# Editing a nanobody against a SPOR domain-containing protein

The target is a SPOR domain-containing protein from an Acidobacteriota bacterium.

Target sequence: MTISCFAATEAQIQSISEGVKRAGLYDRYKERVYGEHIMITVQTRTFNERETVKTILRQAGIAEYIYEEENAA

Starting nanobody, numbered sequentially along the chain: QVQLVESGGGSVQAGGSLRLSCAASGSDFVILRMGWYRQAPGKQRELVAAIYDYGDIKYADFVKGRFTISRDNAKNTVYLQMNSLKPEDTAVYYCKARIVLLSGGYRPNDYWGQGTQVTVSS

The predicted pose of the binder on its target:
Amino acid sequence: MTISCFAATEAQIQSISEGVKRAGLYDRYKERVYGEHIMITVQTRTFNERETVKTILRQAGIAEYIYEEENAA
Amino acid sequence: QVQLVESGGGSVQAGGSLRLSCAASGSDFVILRMGWYRQAPGKQRELVAAIYDYGDIKYADFVKGRFTISRDNAKNTVYLQMNSLKPEDTAVYYCKARIVLLSGGYRPNDYWGQGTQVTVSS
Repeated sequence: MTISCFAATEAQIQSISEGVKRAGLYDRYKERVYGEHIMITVQTRTFNERETVKTILRQAGIAEYIYEEENAA
Repeated sequence: QVQLVESGGGSVQAGGSLRLSCAASGSDFVILRMGWYRQAPGKQRELVAAIYDYGDIKYADFVKGRFTISRDNAKNTVYLQMNSLKPEDTAVYYCKARIVLLSGGYRPNDYWGQGTQVTVSS
């Protein structure tokens, strides 16, 4: 499962990226730029990882995020 | 705001090959994942192949290595290379993409193409 959000400020990006590094998840962290929009995605494999990432996003001031499930076909 | 257009369908003999393309067009969108589904007459639509955000790929069991999905991010296009085609592969093939519109509230939605016919004769 991946969790994605759009960050509005450099402070949010730094807060999220540092939180993800501290959680040991930075090898599954991605930033993508679409014009003025910055999308952050973190790949999670467990319920605890998902809850950790949600907490990081909430602490950074992210109100809404996107879940995408990675299913077998 | 976003349209998916399939191309590359047609008729071939069994053992032949076809390459399907699906291009996403519009403004200010992000593709989260893309895939191919098919529907034969009298059957339900079924997954064929999907390519996900981190590059993970899923194939239906019936594909058995005969089909390859790939994506060209610069063109917002997904491809399905179909080799060793069988009569049972005859179906309408649909492109599906999960897309976020950047002019909206960043809420993802599913979009479908119009479908392209694949006919494999014995």

All structures and binding effects here are computed rather than measured, so they may be mistaken.

## CDR3 and its neighbouring loops

Q: What happens when the binder's CDR3 receives Arg98→Gly, Arg107→Lys and Pro108→Leu?

A: Predicted binding stays about level, so the starting design remains the current lead. Gly98 gives up a salt bridge to the target's Glu68, but the binder's Arg33, already paired with that glutamate, now also packs against it and may compensate. Leu108 rests on the target's Ile66 as proline did, and neither residue at 107 makes a lasting contact.

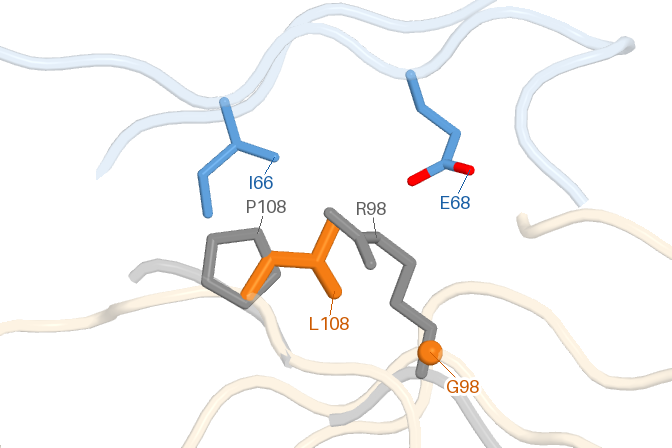
Pro108→Leu and Arg98→Gly near the target's Ile66 and Glu68, with old side chains gray, new ones orange and target residues blue. In every panel, a dashed line is a polar contact in that particular model; the discussion ignores those that don't recur across predictions.

Q: How do Val30→Ala in CDR1 and Asp53→Gln and Tyr59→Trp in CDR2 fare?

A: They underperform badly in silico and are dropped. In the current lead, Val30 lies against the target's Tyr34 and Met39, Asp53 forms a salt bridge with the target's Arg32, and Tyr59 has no regular partner. The variant cannot be placed reliably on the target. Less hydrophobic contact and a lost charge pair are plausible causes, though these edits cannot be judged separately.

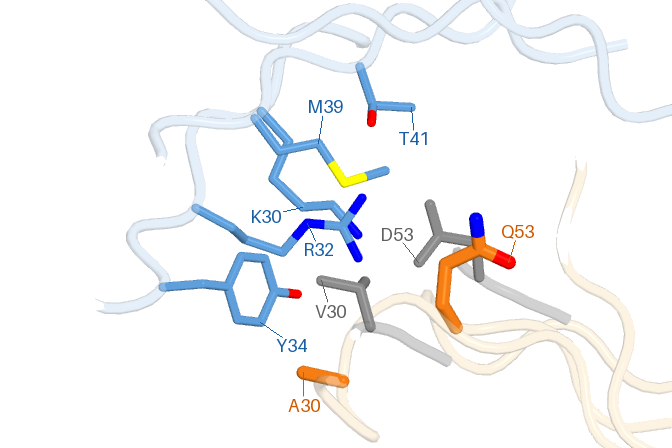
Asp53→Gln and Val30→Ala, overlaid on the earlier pose, near the target's Lys30, Arg32, Tyr34 and Met39.

Q: What does Tyr106→Arg do in CDR3?

A: The variant performs much like the current lead in silico and is not kept. Tyrosine packs against the target's Phe6 and His37 and hydrogen-bonds to the histidine. Arginine loses the packing on His37 but preserves the rest. Its long chain and polar tip can apparently stand in for the ring and hydroxyl.

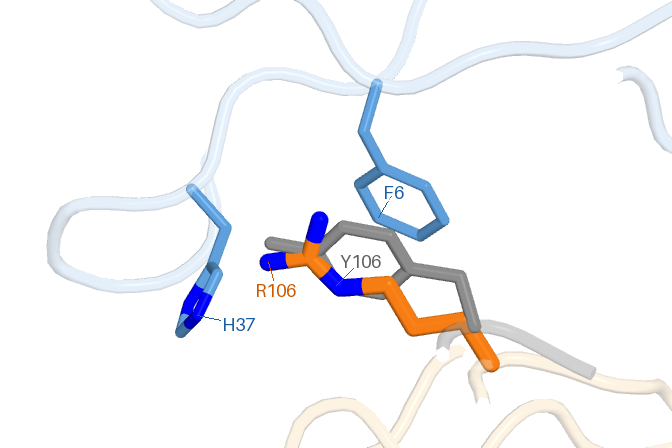
Tyr106→Arg beside the target's Phe6 and His37.

## CDR2 and the target's charged residues

Q: What follows from Asp53→Gln and Tyr54→Gln in CDR2, with Leu102→Tyr in CDR3?

A: The combination is predicted to diminish binding sharply and is set aside. Tyr54 normally nestles among the target's Thr2, Arg28, Lys30, Thr41 and Gln43, hydrogen-bonding to the backbone of Arg28 and Thr41. Glutamine lacks its broad, flat surface. Asp53 again loses its charge, and a bulkier residue replaces Leu102 beside the target's Phe6, Tyr34 and His37. No dependable pose emerges to show which matters most.

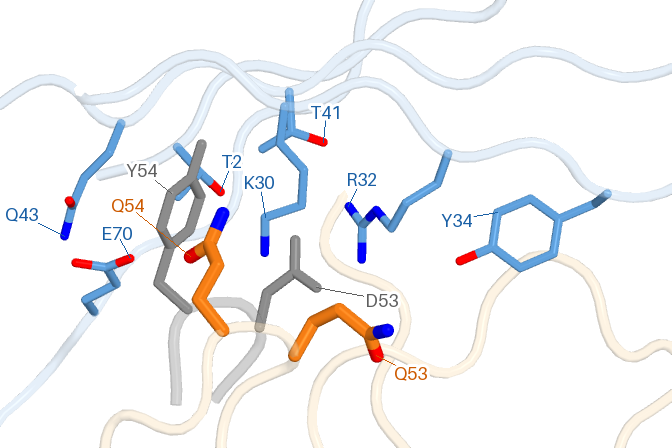
Tyr54→Gln and Asp53→Gln, overlaid on the earlier pose, near the target's Thr2, Lys30, Arg32, Thr41 and Gln43.

Q: How does the binder respond to Arg33→Asn, Tyr52→Arg and Val100→Trp, one in each CDR?

A: It falls far behind in silico, and the current lead stands. The edits remove Arg33's salt bridge to the target's Glu68, take Tyr52's ring off the target's Glu70, and put a large indole where valine meets the target's Phe6. Arginine might seem a natural partner for Glu70, but the variant's placement is too uncertain to tell whether they pair.

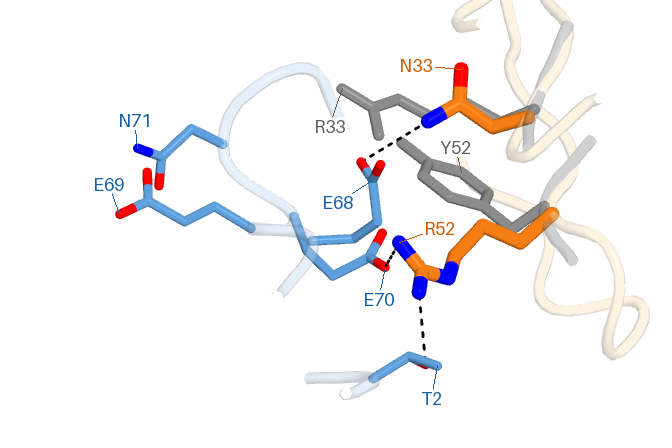
Tyr52→Arg and Arg33→Asn near the target's Glu68, Glu69, Glu70 and Asn71.

Q: What about Arg33→Pro, Asp56→Glu and Tyr106→Phe, also spread across the CDRs?

A: This variant underperforms in silico and is discarded. It has no trustworthy pose, so explanations are tentative. Proline cannot form a salt bridge with the target's Glu68 and constrains the backbone. Glu56 keeps a negative charge near the target's Glu70, while Phe106 lacks the hydroxyl to hydrogen-bond with the target's His37.

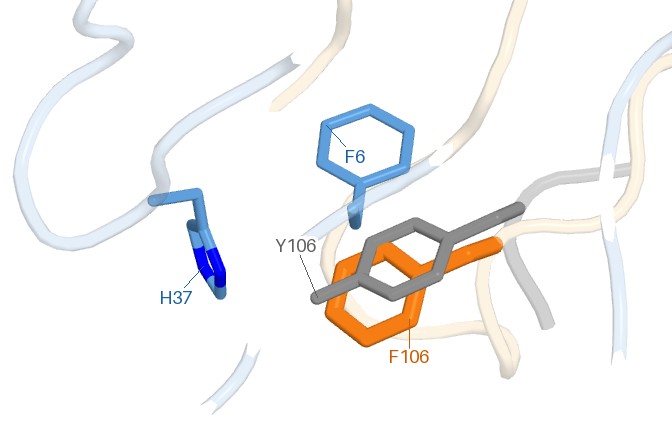
Tyr106→Phe beside the target's Phe6 and His37.

Q: Where do Leu32→Arg in CDR1, Tyr52→Ser in CDR2 and Tyr106→Ile in CDR3 take the design?

A: A steep drop in binding is predicted, so none is retained. The original residues pack on the target's Glu68, Glu70 and the Phe6–His37 patch, respectively. Two aromatic rings disappear at once, and isoleucine offers no side-chain hydrogen bond. Either could contribute, but no reliable arrangement of the complex is found.

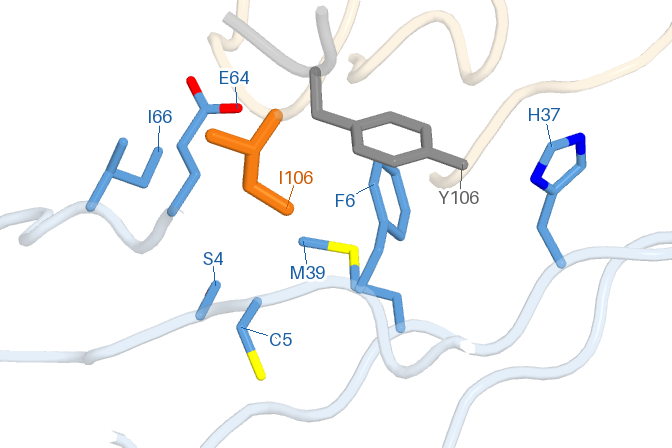
Tyr106→Ile near the target's Ser4, Phe6, His37, Met39 and Ile66.

Q: What does Tyr52→Glu do by itself?

A: It is predicted to diminish binding and is rejected. Although the new pose is uncertain, this time the loss belongs to one edit. A ring lying against the target's Glu70 becomes a carboxylate beside an acidic stretch, which suggests both lost packing and repulsion. Losing the ring may also have hurt the arginine and serine variants.

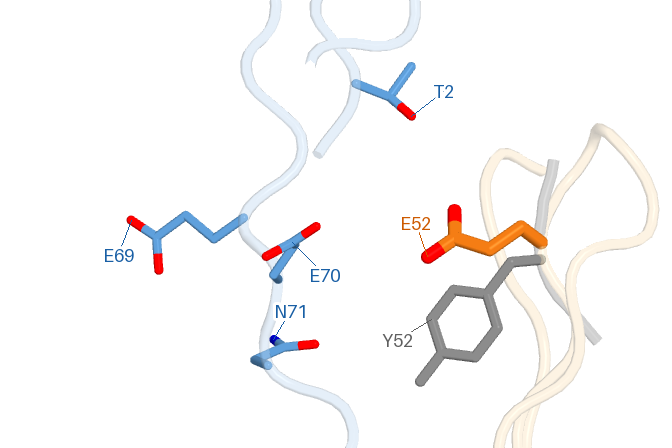
Tyr52→Glu near the target's Thr2, Glu69, Glu70 and Asn71.

Q: And Asp56→Ile, further along CDR2?

A: Predicted binding hardly moves, and aspartate stays. Isoleucine replaces a like-charge encounter with the target's Glu70 by packing against it, while the binder's Lys58 loses touch with the target's Asn71. These changes may cancel, or the repulsion may have been mild.

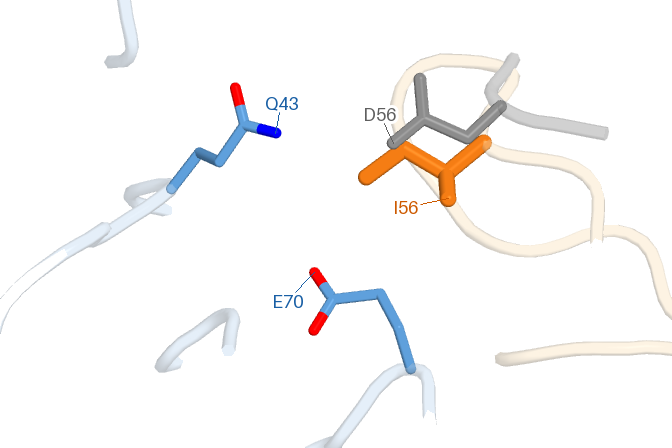
Asp56→Ile beside the target's Gln43 and Glu70.

Q: What comes of Asp53→Arg in CDR2, with Arg98→Asp and Val100→Ser in CDR3?

A: The variant underperforms by a wide margin in silico and is abandoned. Both charge reversals turn salt bridges into likely repulsions, with Arg53 facing the target's Arg32 and Asp98 facing its Glu68. Serine also offers the target's Phe6 less hydrophobic surface. This reasoning rests on the current lead's structure, since the variant settles into no convincing pose.

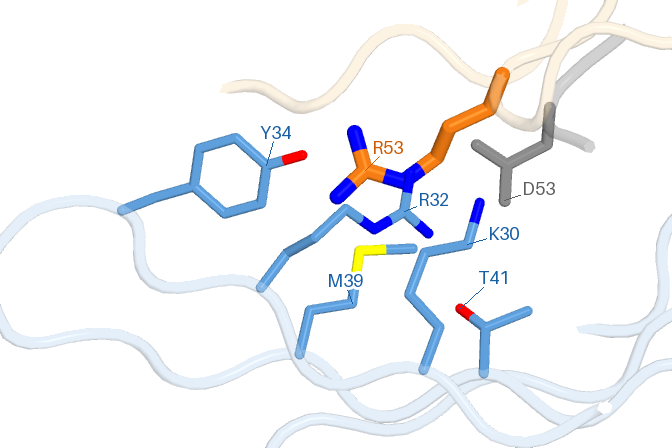
Asp53→Arg, overlaid on the earlier pose, near the target's Lys30, Arg32 and Tyr34.

## Around the target's Thr41 and Tyr34

Q: What is the effect of Phe29→Tyr in CDR1, Tyr54→Phe in CDR2 and Pro108→Leu in CDR3?

A: Together they are predicted to boost binding, and the variant becomes the current lead. Phe54 forfeits tyrosine's hydrogen bonds but keeps its packing partners and adds the target's Val42, suggesting that the ring matters more than the hydroxyl. The binder's Asp53 gains a salt bridge to the target's Lys30, and Val100 reaches the target's Ile66. Leu108 only grazes the target, and the binder's Tyr29 makes no sustained contact. No edit can claim sole credit.

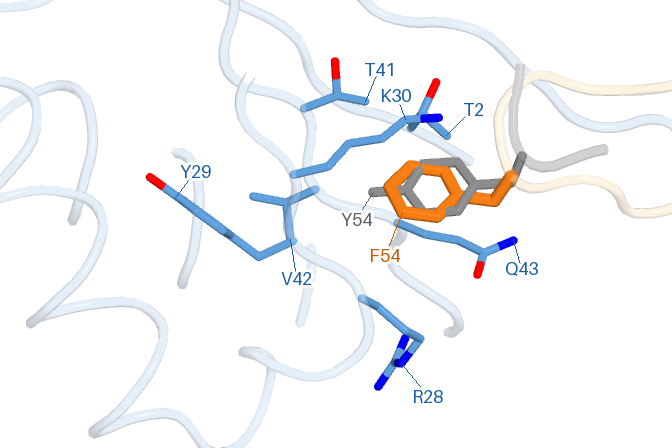
Tyr54→Phe among the target's Thr2, Arg28, Tyr29, Lys30, Thr41, Val42 and Gln43.

Q: How do Asp28→Asn in CDR1 and Leu101→Ile and Leu102→Gln in CDR3 compare?

A: They outperform the current lead in silico, and all are carried forward. Leu102's packing on the target's Phe6, Tyr34 and His37 gives way to a backbone hydrogen bond between Gln102 and Tyr34. Asn28 and the unedited Val100 also form backbone hydrogen bonds with that tyrosine, and Ile101 brushes it. Because main-chain atoms are involved, the gain may reflect how the loops sit more than any one side chain.

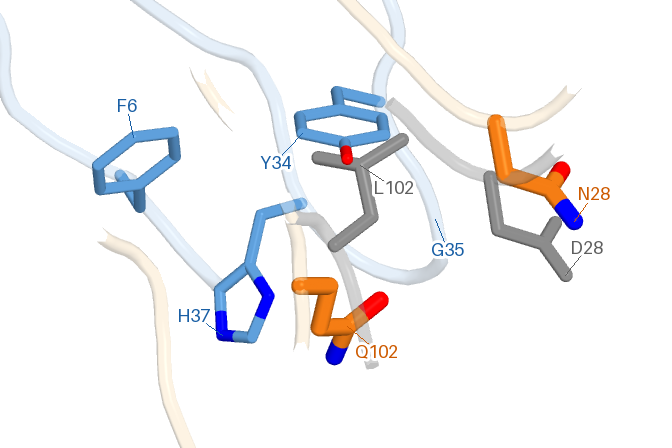
Leu102→Gln and Asp28→Asn near the target's Phe6, Tyr34, Gly35 and His37.

## Around the target's Ile66 and Glu68

Q: What does Arg107→Lys do alone in CDR3?

A: In silico it is roughly a tie, so arginine remains. Both side chains are long and positive, and both merely skim the target's Ile66, leaving little for the swap to alter.

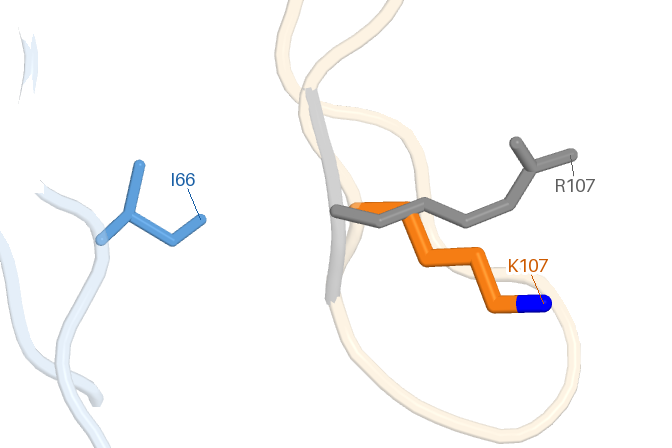
Arg107→Lys near the target's Ile66.

Q: And Arg98→Gly alone?

A: No real change in binding is predicted, and the edit is not adopted. The salt bridge and packing with the target's Glu68 vanish, but the binder's Arg33 and Leu108 now pack against that residue. As in the first variant, neighbours seem able to cover for the missing arginine.

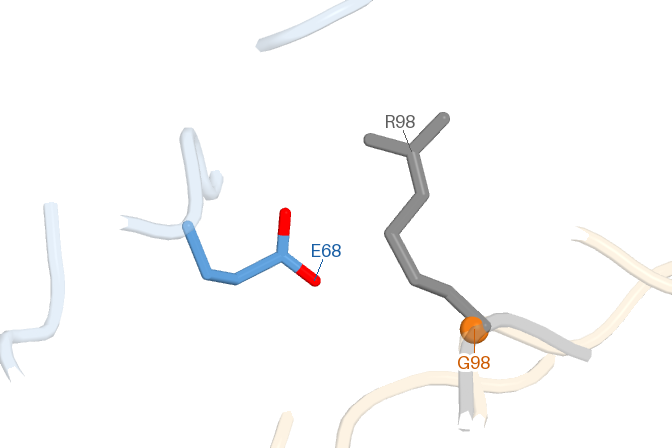
Arg98→Gly beside the target's Glu68.

Q: What happens with Arg33→Thr in CDR1?

A: This edit is predicted to boost binding and joins the current lead. Arginine's salt bridge to the target's Glu68 and hydrogen bond to the Glu69 backbone are replaced by threonine's hydrogen bond to Glu68. The binder's Arg98 now bonds to the backbone of the target's Glu69 and Ala72, and Leu108 packs on Glu68. A short hydroxyl side chain may satisfy the glutamate while making room for its neighbours. The earlier asparagine and proline came with other edits, so they say little against this reading.

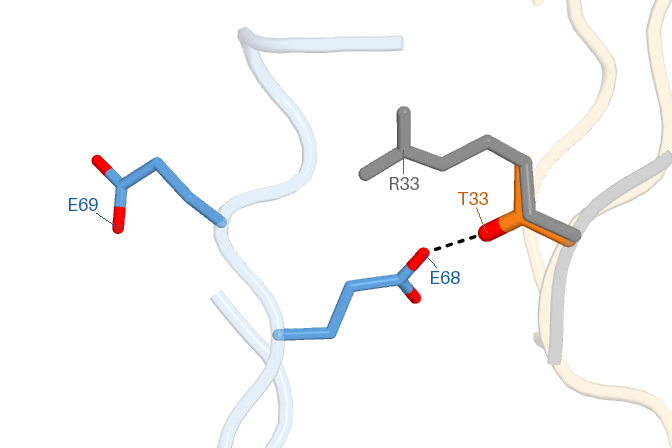
Arg33→Thr beside the target's Glu68 and Glu69.

Q: How do Ala50→Val and Tyr52→Gly in CDR2, with Leu108→Ile in CDR3, turn out?

A: The variant underperforms heavily in silico, leaving the current lead unchanged. Tyr52 packs on the target's Glu70 and hydrogen-bonds to its backbone, whereas glycine scarcely reaches it. Ile108 keeps the target's Ile66 but loses Glu68, and Arg98's bonds to the target backbone disappear. New packing by Val50 on the target's Asn71 and Thr33 on Glu70 evidently falls short. The missing ring is a likely contributor, given the other results at 52.

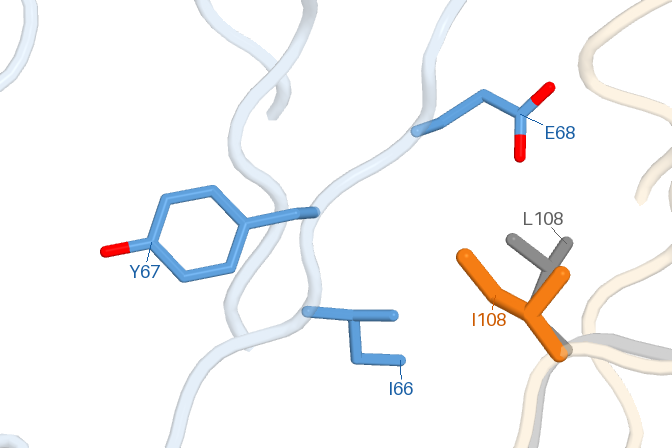
Leu108→Ile near the target's Ile66, Tyr67 and Glu68.

Q: What results from Thr33→Ser in CDR1, with Arg98→Gly and Asn109→Gly in CDR3?

A: The combination outperforms the current lead in silico and replaces it. Ser33 preserves the hydrogen bond to the target's Glu68. Gly98 surrenders arginine's salt bridge and bonds to the target backbone, and neither residue at 109 engages the target. The contacts do not explain this gain. Arg98→Gly alone made little difference earlier, so the other edits or the new surroundings may matter.

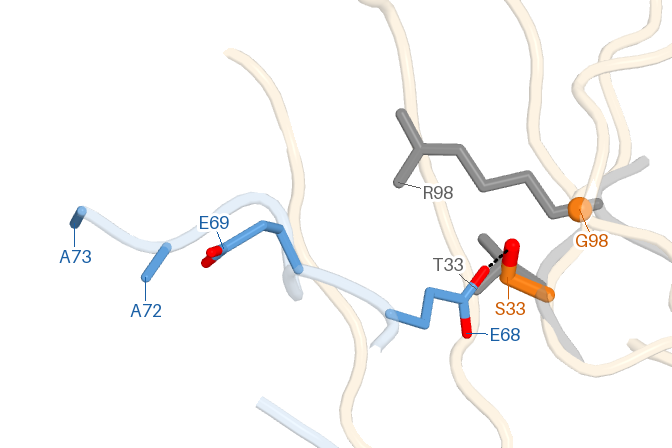
Arg98→Gly and Thr33→Ser near the target's Glu68, Glu69, Ala72 and Ala73.

## The interface as a whole

That variant is the best overall, with a confidently modelled interface, and it far outperforms the starting design in silico.

Final sequence: QVQLVESGGGSVQAGGSLRLSCAASGSNYVILSMGWYRQAPGKQRELVAAIYDFGDIKYADFVKGRFTISRDNAKNTVYLQMNSLKPEDTAVYYCKAGIVIQSGGYRLGDYWGQGTQVTVSS

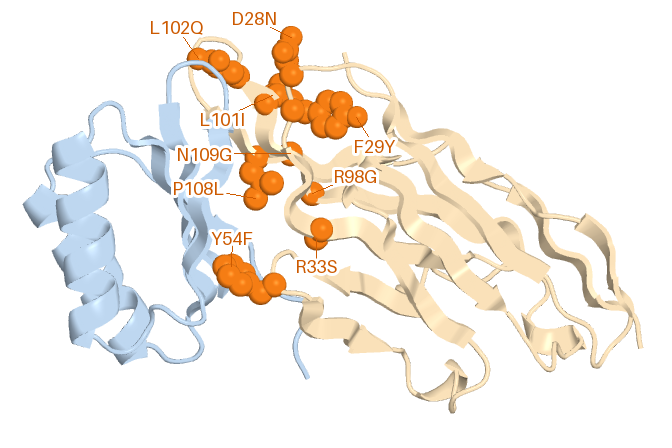
The final complex, with the target pale blue, the binder pale orange and side chains that differ from the start as orange spheres.

The predictions favor aromatic rings in CDR2: Tyr52 against the target's Glu70, and Phe54 among its Thr2, Arg28, Lys30 and Thr41 to Gln43. Between them, a negative Asp53 pairs with the target's Lys30 and Arg32.

Around the target's Phe6, Tyr34 and Met39, they favor compact hydrophobic side chains at binder positions 30 and 100, supported by backbone hydrogen bonds from Asn28, Val100 and Gln102 to Tyr34. Position 106 appears to suit a side chain that can both pack on the target's Phe6 and hydrogen-bond to its His37.

At the target's Glu68, a small hydroxyl residue at binder position 33 is favored, with Leu32 and Leu108 packing alongside. Arginine at 98 is dispensable, and the isolated swaps at 56 and 107 make little difference.

The predictions argue against removing the rings at 52 or 54, neutralizing or reversing the charge at 53, and placing acids opposite the target's Glu68 to Glu70. Of these warnings, only the one against glutamate at 52 rests on an edit tested alone.